The target is a RING-type E3 ubiquitin transferase from Emiliania huxleyi, possibly just one domain of the protein. The binder is an antibody Fv.

Target sequence: PELLEQLQCPLSLDFMKDPVMAASGQTYERAAIEKWLAMGKRTDPMSGQQLEHTDLVPNVLVRSL

Starting binder: VH: QVQLVQSGAEVKKPGSSVKVSCKASGGISNPLVISWVRQAPGQGLEWMGWILFILDKTNYAQKFQGRVIITADESSNTAYMELNSLKSEDTAVYYCAKVRQYDRSGGTWHRVFVMDIWGQGTMVTVSS VL: DIVLTQTPLSLPVSLGDQASISCRSSQSLVSSSGVNLLHWYLQKPGQSPKLLIYKASTRYSGVPDRFSGSGSGTDFTLKISRVEAEDLGVYFCSQNSVNRPATFGAGTKLELK

Backbone model:
């Protein structure tokens, strides 16, 4: 339960297979956050705050769980 | 502030289908999730399903699986709920509602997944 | 599916009375982050439901402070300290999550004696 919720993407609502961290520090499924950005969105999907940049960094810790 | 406006009332014959629309307007800064809930006359609330617009991901109540189709048009922020093979017991007011997925408390975000904004409702009457 | 049982189903009051409505869940509604995922809606006559209280005790924006929610786990209560005419209608408790079908209590009709 707790671990499963942490492994679920806040944007796709599914288990994350390729977790990446956005500029906000929030972790998302890569395909989902890439689609969000491709639509021209520049806000963090969870908080709605403006993203400082659009680079995505693999979240190795979440991936290893 | 988000508003949900639904299509108008419909009268249908048994065996036919109905498609109700729900247009979201206002400041939409988070991913849009629309849930559908119905209420038969004098009865309580019954959840039918939801759709996550960005991925066209749906989740249906088991009771409606196979009869309900929920779709979304991302470009117009409009969700649709189609209910097939209508029966007299499908007579109800059909509501759409926006789901708030997260809330901030104590400096951290946590999942709430609550229906916070509701459409005005669409009466669907099924009669011979 | 999680079953929510509301009591009473009908609550006759006089204006100015305190009202109390109970909601009991067949399973604990505490999330992994410790949040009670129980919500209250008011449906006034002829209107759509409106969110009143979420997370058991948090008032939604614009909701008067005469409304309060309490409880945890499986037992929850909605209280109205002084009933006003605009409070009349049907109150529903509800639970919702990504992984489970949303469910509602049967409703409590708050009505004048």
């Amino acid at each position: 339960p707790e671990l499963l919720e942490q492994l679920q993407c806040p944007l796709s609502l599914d288990f994350m297979k390729d977790p990446v961290m956005a500029a906000s520090g929030q972790t998302y499924e890569r395909a989902a956050i890439e689609k969000w950005l491709a639509m021209g969105k520049r806000t963090d999907p969870m908080s709605g705050q403006q993203l400082e940049h659009t680079d995505l960094v693999p979240n190795v810790l979440v991936r290893s769980l | 502030q988000v508003q949900l406006v639904q299509s108008g009332a419909e009268v249908k014959k048994p065996g036919s289908s109905v498609k109700v629309s729900c247009k979201a307007s206002g400041g939409i800064s988070n991913p849009l999730v629309i849930s559908w809930v119905r209420q038969a006359p004098g009865q309580g609330l019954e959840w039918m399903g939801w759709i996550l617009f960005i991925l066209d991901k749906t989740n249906y109540a088991q009771k409606f699986q196979g009869r309900v189709i929920i779709t979304a048009d991302e470009s117009s922020n409009t969700a649709y709920m189609e209910l097939n093979s209508l029966k007299s017991e499908d007579t109800a007011v059909y509501y759409c509602a926006k789901v708030r997925q997260y809330d901030r408390s104590g400096g951290t975000w946590h999942r709430v997944f609550v229906m916070d904004i509701w459409g005005q409702g669409t009466m669907v009457t099924v009669s011979s | 599916d999680i079953v929510l049982t509301q009591t009473p189903l009908s609550l006759p009051v006089s204006l100015g009375d305190q009202a109390s409505i109970s909601c009991r869940s067949s399973q604990s509604l505490v999330s992994s982050s410790g949040v009670n995922l129980l919500h209250w809606y008011l449906q006034k006559p002829g209107q759509s439901p409106k969110l009143l209280i979420y997370k058991a005790s948090t008032r939604y924006s614009g909701v008067p402070d005469r409304f309060s929610g309490s409880g945890s786990g499986t037992d929850f209560t909605l209280k109205i300290s002084r009933v006003e005419a605009e409070d009349l209608g049907v109150y529903f408790c509800s639970q919702n999550s990504v992984n489970r079908p949303a469910t509602f209590g049967a409703g409590t009709k708050l009505e004048l004696k």

The site spans a loop from Q8 to D14, a helix face bearing A32, K35, W36 and M39, and a second loop from P45 to Q49, with E2 and E5 at one edge. Target residues have no prefix, while H: and L: mark the binder's heavy and light chains, each numbered sequentially rather than by an antibody scheme. The structures and binding outcomes here are all predictions, with no experiment behind them.

## Design 1: H:L52F + H:R111I

H:L52, in CDR-H2, rests against S12 and L13, while H:R111, in CDR-H3, only grazes Q8, C9, P10 and L13. Where both mutations are made, predicted affinity slips. The phenylalanine adds L11 and the isoleucine meets E5 and L13, but H:W50 loses L13 and H:I54 loses its backbone hydrogen bond to K35. The larger ring may crowd its neighbours. The starting binder remains the parent sequence.

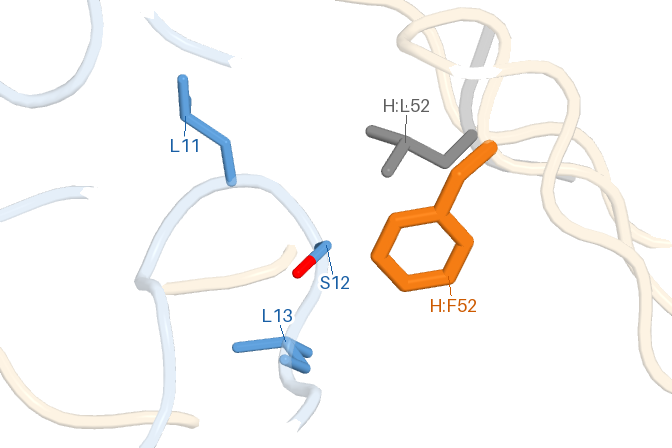
H:L52F beside L11, S12 and L13, with the old side chain gray, the new one orange and target residues blue. These views use one predicted model apiece and draw its polar contacts as dashes; only those that persist from model to model count as bonds in the text.

## Design 2: H:I54L + H:R111L

H:I54 lies against L11, K35, W36 and M39, its backbone hydrogen-bonded to K35, and H:R111 is only loosely engaged. This variant is predicted to enhance affinity. H:L54 keeps all but M39, H:L55 gains A32, and H:L111 contacts E5 and bonds to it through its backbone. Leucine branches farther from the backbone than isoleucine and may fit the helix face better, though either mutation could be responsible. This becomes the parent sequence.

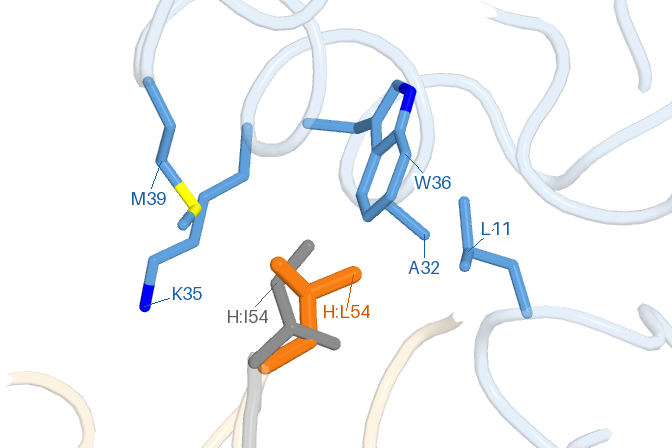
H:I54L with L11, A32, K35, W36 and M39.

## Design 3: H:L52I + L:L37N

H:L52 covers S12 and L13, and L:L37 has no stable contact with the target. If these mutations are introduced, binding is expected to stay about the same. Isoleucine covers the same two residues and the asparagine stays out of contact. Two hydrogen bonds go, H:K57 to L13 and H:L111 to E5, at no evident cost. Either aliphatic isomer seems to suit H:52, and the parent sequence is kept.

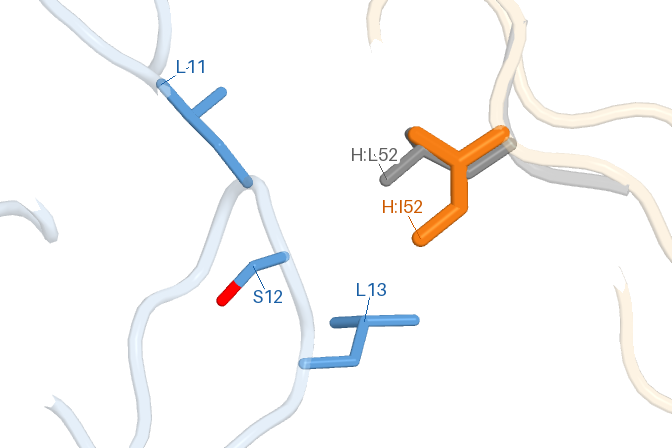
H:L52I next to L11, S12 and L13.

## Design 4: H:P31V + H:Q101F

H:P31, in CDR-H1, nestles against L11, W36 and P45, whereas H:Q101 just brushes P10 and L13. With this pair, modelled affinity falls. The phenylalanine reaches L13, but H:F113 loses it, and the valine misses P45. H:N30 also loses its hydrogen bond to P45, so proline's rigidity may help position this loop. Neither mutation is kept.

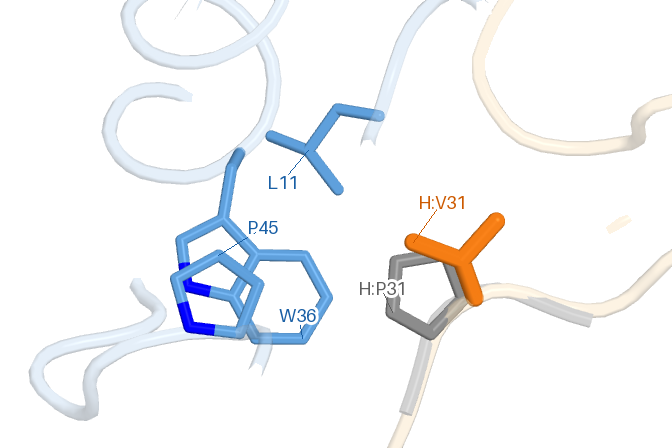
H:P31V with L11, W36 and P45.

## Design 5: H:Q101L + H:W109Y

H:Q101 sits at the fringe of P10 and L13, and H:W109 leans on M46 and S47. The prediction classes this variant as affinity-enhancing. Tyrosine keeps both contacts with a smaller ring, H:L101 makes no lasting contact, and H:L111 shifts its side-chain contact from E5 to P10. A nonpolar proline is a more natural partner for leucine, so CDR-H3 may be settling better. Both mutations enter the parent sequence.

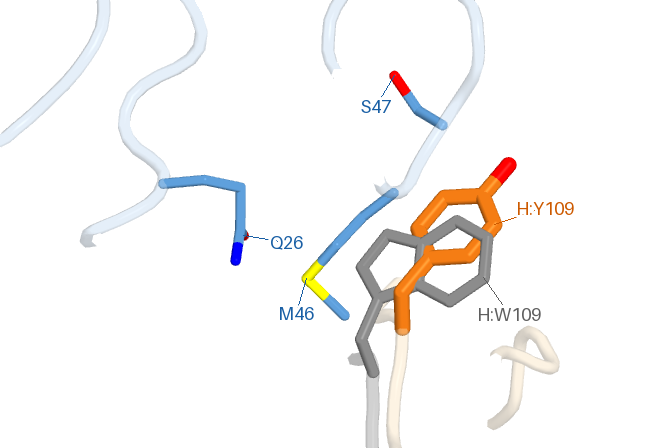
H:W109Y near Q26, M46 and S47.

## Design 6: H:L54F + H:L101A

H:L54 sits against L11, K35 and W36, while H:L101 has no firm partner on the target. With these mutations, binding is expected to weaken. Phenylalanine keeps the leucine's contacts and adds A32, and the alanine makes none, but H:P31 loses L11, W36 and P45. The ring may gain its surface at the expense of CDR-H1, or the alanine may support CDR-H3 less well. The parent sequence stands.

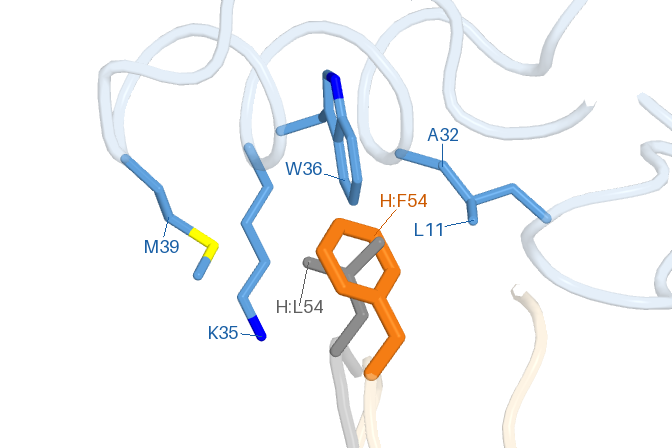
H:L54F among L11, A32, K35, W36 and M39.

## Design 7: H:N30D + L:V35I

H:N30 hydrogen-bonds to the backbone of P45, and L:V35 lies off the interface. Where both are changed, predicted affinity climbs. The aspartate only skims W36 and P45, and the isoleucine remains out of contact. H:R104 now bonds to the P45 backbone, while H:K57 trades backbone bonds to S12 and L13 for close contact with L13 and D14.

Aspartate cannot donate a hydrogen bond as asparagine does, which may free the P45 carbonyl for the arginine. Any benefit looks indirect, and cannot be assigned to one mutation. This is the new parent sequence.

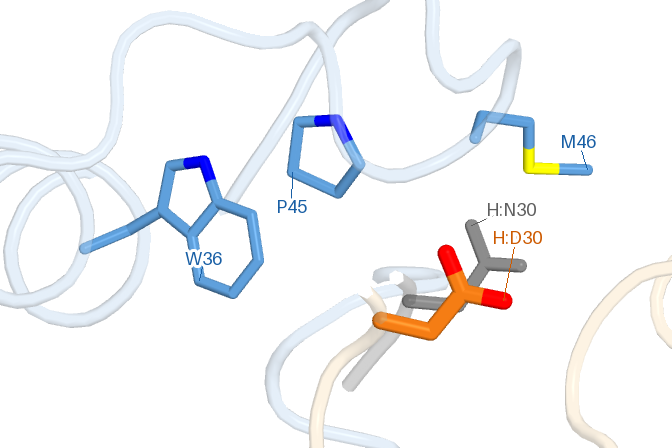
H:N30D by W36, P45 and M46.

## Design 8: H:Y102F + L:S32I

H:Y102 contacts P10, P45 and M46 and hydrogen-bonds to the P10 backbone. L:S32 hydrogen-bonds to E5. This variant is computed to lower affinity sharply. Phenylalanine retains all three ring contacts and isoleucine meets E2 and E5, but both hydrogen bonds vanish, and H:L111 leaves P10. Nonpolar contact apparently cannot make up for losing the two hydroxyls, and the parent sequence is unchanged.

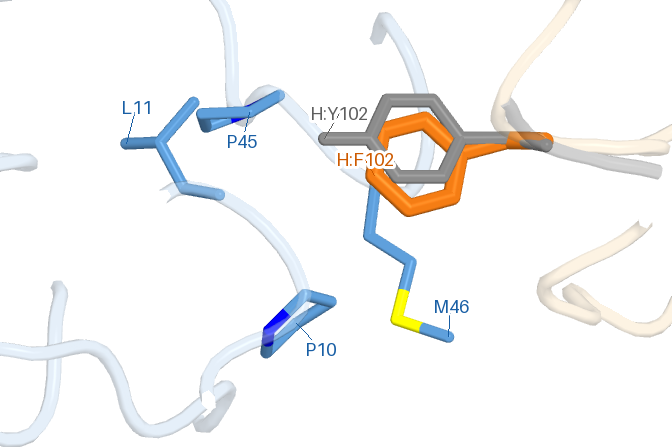
H:Y102F with P10, L11, P45 and M46.

## Design 9: H:Y102R + L:S32G

Here H:Y102 bridges the two target loops, and L:S32 holds E5. If these mutations are introduced, binding is predicted to weaken greatly. Glycine scarcely reaches E5. The arginine lets go of P10 and bonds to the backbone of P45 and M46, while H:R104 loses those very bonds. The two arginines probably compete for the same carbonyls. The design is dropped.

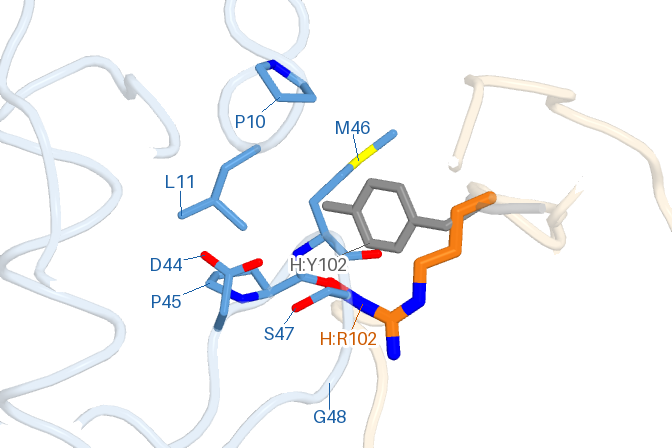
H:Y102R with P10, L11 and the loop from D44 to G48.

## Design 10: H:I28V + H:Y109F

H:I28 is only just within reach of K41. H:Y109 lies on M46 and S47 and, in this parent sequence, hydrogen-bonds to Q49. With the pair in place, modelled affinity slips. Valine is equally peripheral, and phenylalanine keeps M46 and S47 but cannot bond to Q49. H:R104 also loses its bond to S47. The missing hydroxyl is the likelier cause, and neither mutation is retained.

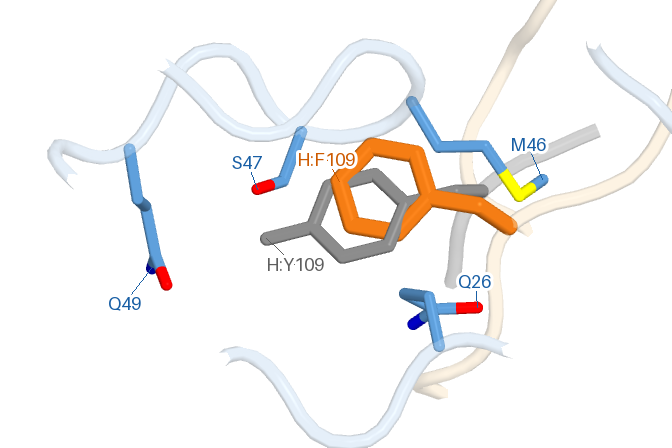
H:Y109F beside Q26, M46, S47 and Q49.

## Design 11: H:Y102L + H:L111N

Both H:Y102 and H:L111 press against P10, and the tyrosine also reaches P45 and M46. This variant is predicted to be strongly affinity-lowering. The new leucine holds only M46, the asparagine hardly meets P10 or L13, and H:Y109 loses its bond to Q49. Uncovering P10 from both sides probably loosens the grip of CDR-H3. The parent sequence stays.

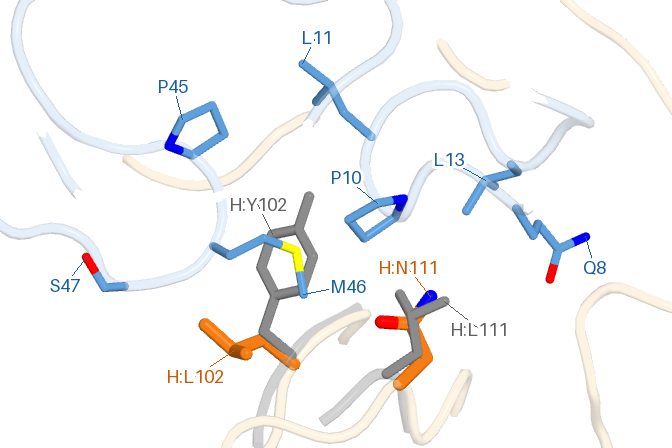
H:Y102L and H:L111N around P10, L11, L13, P45 and M46.

## Design 12: H:L54Y + H:L111V

In the parent sequence H:L54 fits among L11, A32, K35 and W36, and H:L111 touches P10. With these changes, binding is expected to weaken. Tyrosine keeps the bond to K35, adds one to the A32 backbone and reaches M39, which H:E74 loses. Valine still touches P10. These contacts do not readily explain the decline, and the design is set aside.

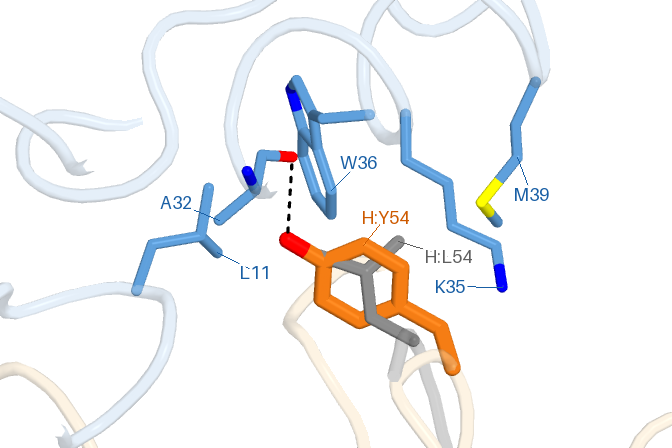
H:L54Y against L11, A32, K35, W36 and M39.

## Design 13: H:K57R + H:Y102R

H:K57 lies along L13 and forms a salt bridge with D14, while H:Y102 spans P10, P45 and M46. Where both become arginine, predicted affinity drops steeply. H:R57 preserves the salt bridge. H:R102 again abandons P10 for the P45 and M46 backbone, and H:R104 loses its bonds to P45, M46 and S47. The echo of design 9 points toward H:Y102R as the cause. Neither mutation goes forward.

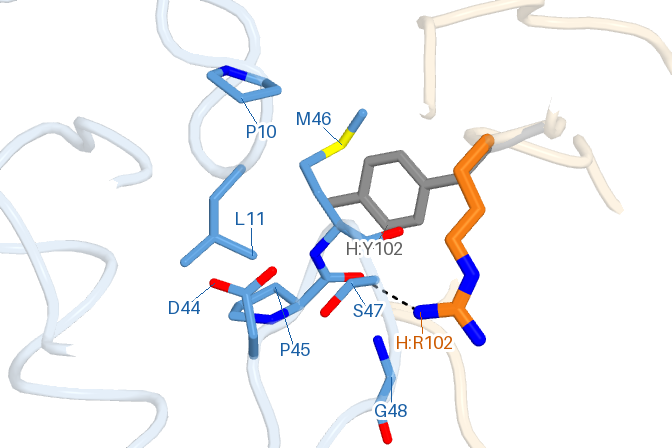
H:Y102R alongside P10, L11, P45, M46 and S47.

## Design 14: H:L54Q + H:L111V

H:L54 joins L11 to the helix face and bonds to K35, and H:L111 rests on P10. The models mark this variant as greatly affinity-lowering. Valine keeps P10, but glutamine contacts only W36 and M39, and the K35 bond is gone. A new salt bridge from H:D30 to K41 does not compensate.

Design 12 shares H:L111V and loses less, so glutamine does worse than tyrosine at H:54, probably because a polar amide suits this greasy patch poorly. The parent sequence is retained.

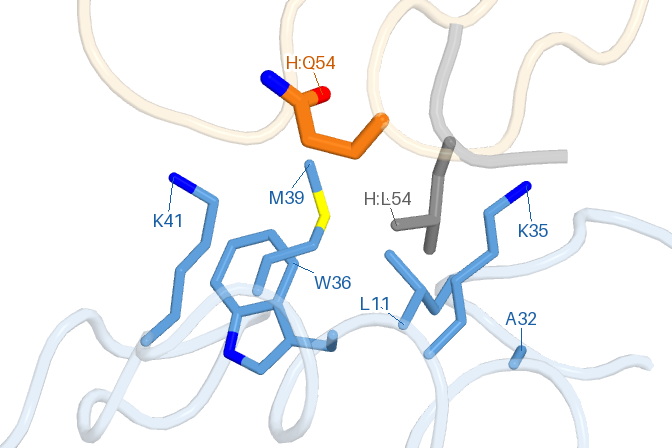
H:L54Q with L11, A32, K35, W36, M39 and K41.

## Design 15: H:Y102G + H:Y109R

H:Y102 and H:Y109 both contact M46, with hydrogen bonds to P10 and Q49 respectively. If both are replaced, binding is predicted to weaken markedly. Glycine is left with a faint contact to M46 and arginine with one to Q26, while H:L54 loses W36. Without the rings M46 loses much of its cover, and the binder appears to shift. The design is not kept.

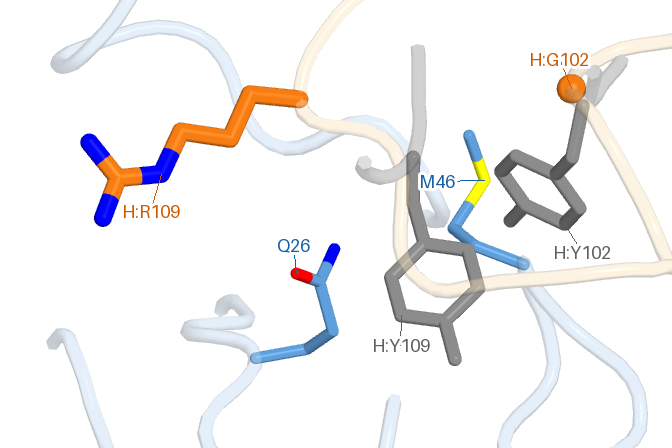
H:Y109R and H:Y102G near Q26 and M46, with the old binder laid onto the new pose.

## Design 16: H:W50V + H:L55Y

H:W50 leans against L13, and H:L55 against S12 and A32. With this pair, computed affinity falls a long way. The complex cannot be placed reliably, so there are no new contacts to interpret. A cavity at H:50 or crowding at H:55 is plausible but speculative. The parent sequence carries on.

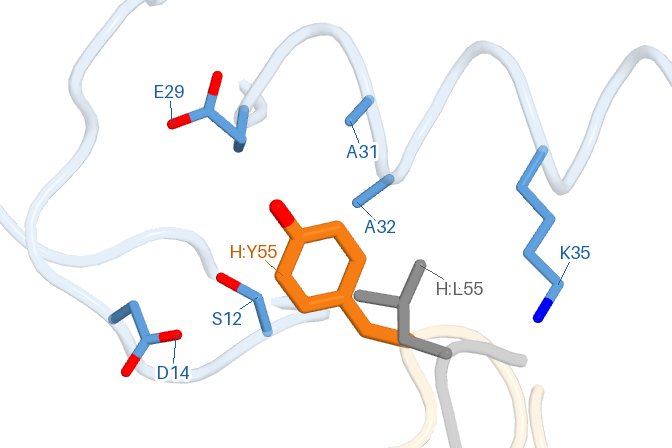
H:L55Y, in an uncertain pose, with S12, D14, E29, A31, A32 and K35.

## Design 17: H:L101Y + H:R104I

H:L101 touches L13 in the parent sequence, and H:R104 hydrogen-bonds to the backbone of P45, M46 and S47. This variant is predicted to reduce affinity severely. Tyrosine keeps L13 and adds M46, but isoleucine makes no sustained contact, and CDR-H2 loses some of its hold on L13 and W36. A guanidinium group can feed several carbonyls at once, which a hydrocarbon cannot, so its loss is the likely cause. Both mutations are discarded.

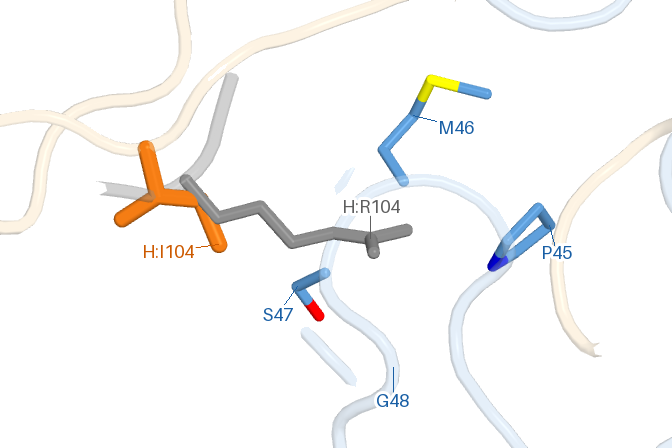
H:R104I by P45, M46, S47 and G48.

## Design 18: H:P31L + H:L54I

H:P31 and H:L54 both contact L11 and W36, and the leucine also holds A32 and K35. With these mutations, binding is expected to weaken substantially. H:L31 meets W36 and P45, and H:I54 moves toward M39 and K41, losing the K35 bond. Both leave L11, and the bridge from H:D30 to K41 appears again. Isoleucine did reach L11 in the starting binder, so the shift probably depends on H:P31L or the mutations since adopted. The parent sequence is unchanged.

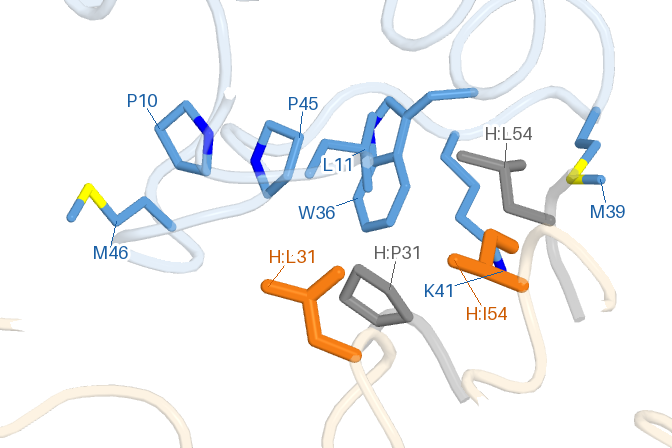
H:L54I and H:P31L with L11, W36, M39, K41 and P45.

## The resulting binder

The best overall is design 7, which carries H:N30D + H:I54L + H:Q101L + H:W109Y + H:R111L + L:V35I. It is predicted to bind far better than the starting binder, with a confidently modelled interface.

Final sequence: VH: QVQLVQSGAEVKKPGSSVKVSCKASGGISDPLVISWVRQAPGQGLEWMGWILFLLDKTNYAQKFQGRVIITADESSNTAYMELNSLKSEDTAVYYCAKVRLYDRSGGTYHLVFVMDIWGQGTMVTVSS VL: DIVLTQTPLSLPVSLGDQASISCRSSQSLVSSSGINLLHWYLQKPGQSPKLLIYKASTRYSGVPDRFSGSGSGTDFTLKISRVEAEDLGVYFCSQNSVNRPATFGAGTKLELK

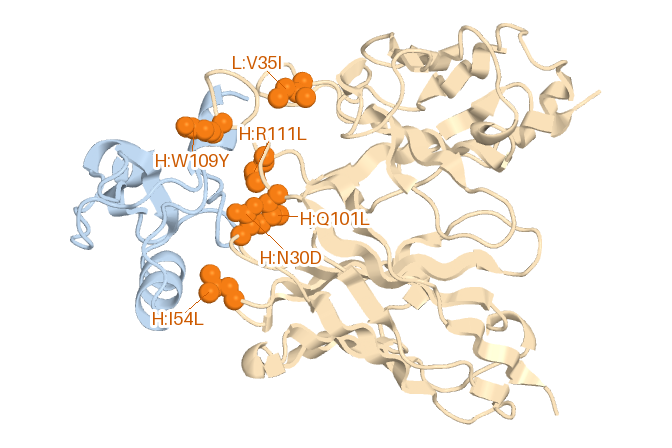
The whole final complex, target pale blue and binder pale orange, with side chains that differ from the start as orange spheres.

## What this target wants

The predictions favor close nonpolar cover of L11, L13 and the helix face, though paired mutations leave individual contributions uncertain. That means proline at H:31 and leucine at H:54 against L11 and W36, leucine or isoleucine at H:52, and H:W50, H:L55, H:L101 and L:V98 around them. H:L111 covers P10.

They also favor well-placed polar groups. Tyrosine at H:102 spans the two loops and bonds to P10, arginine at H:104 engages the backbone from P45 to S47, and tyrosine at H:109 covers M46 while bonding to Q49. At the edges, H:K57 pairs with D14, L:S32 with E5 and L:N99 with Q8.

The predictions argue against replacing H:Y102 or H:R104, stripping hydroxyls from the interface, putting glutamine at H:54, or forcing larger rings into CDR-H2. Added contacts tend not to help when neighbouring residues lose theirs.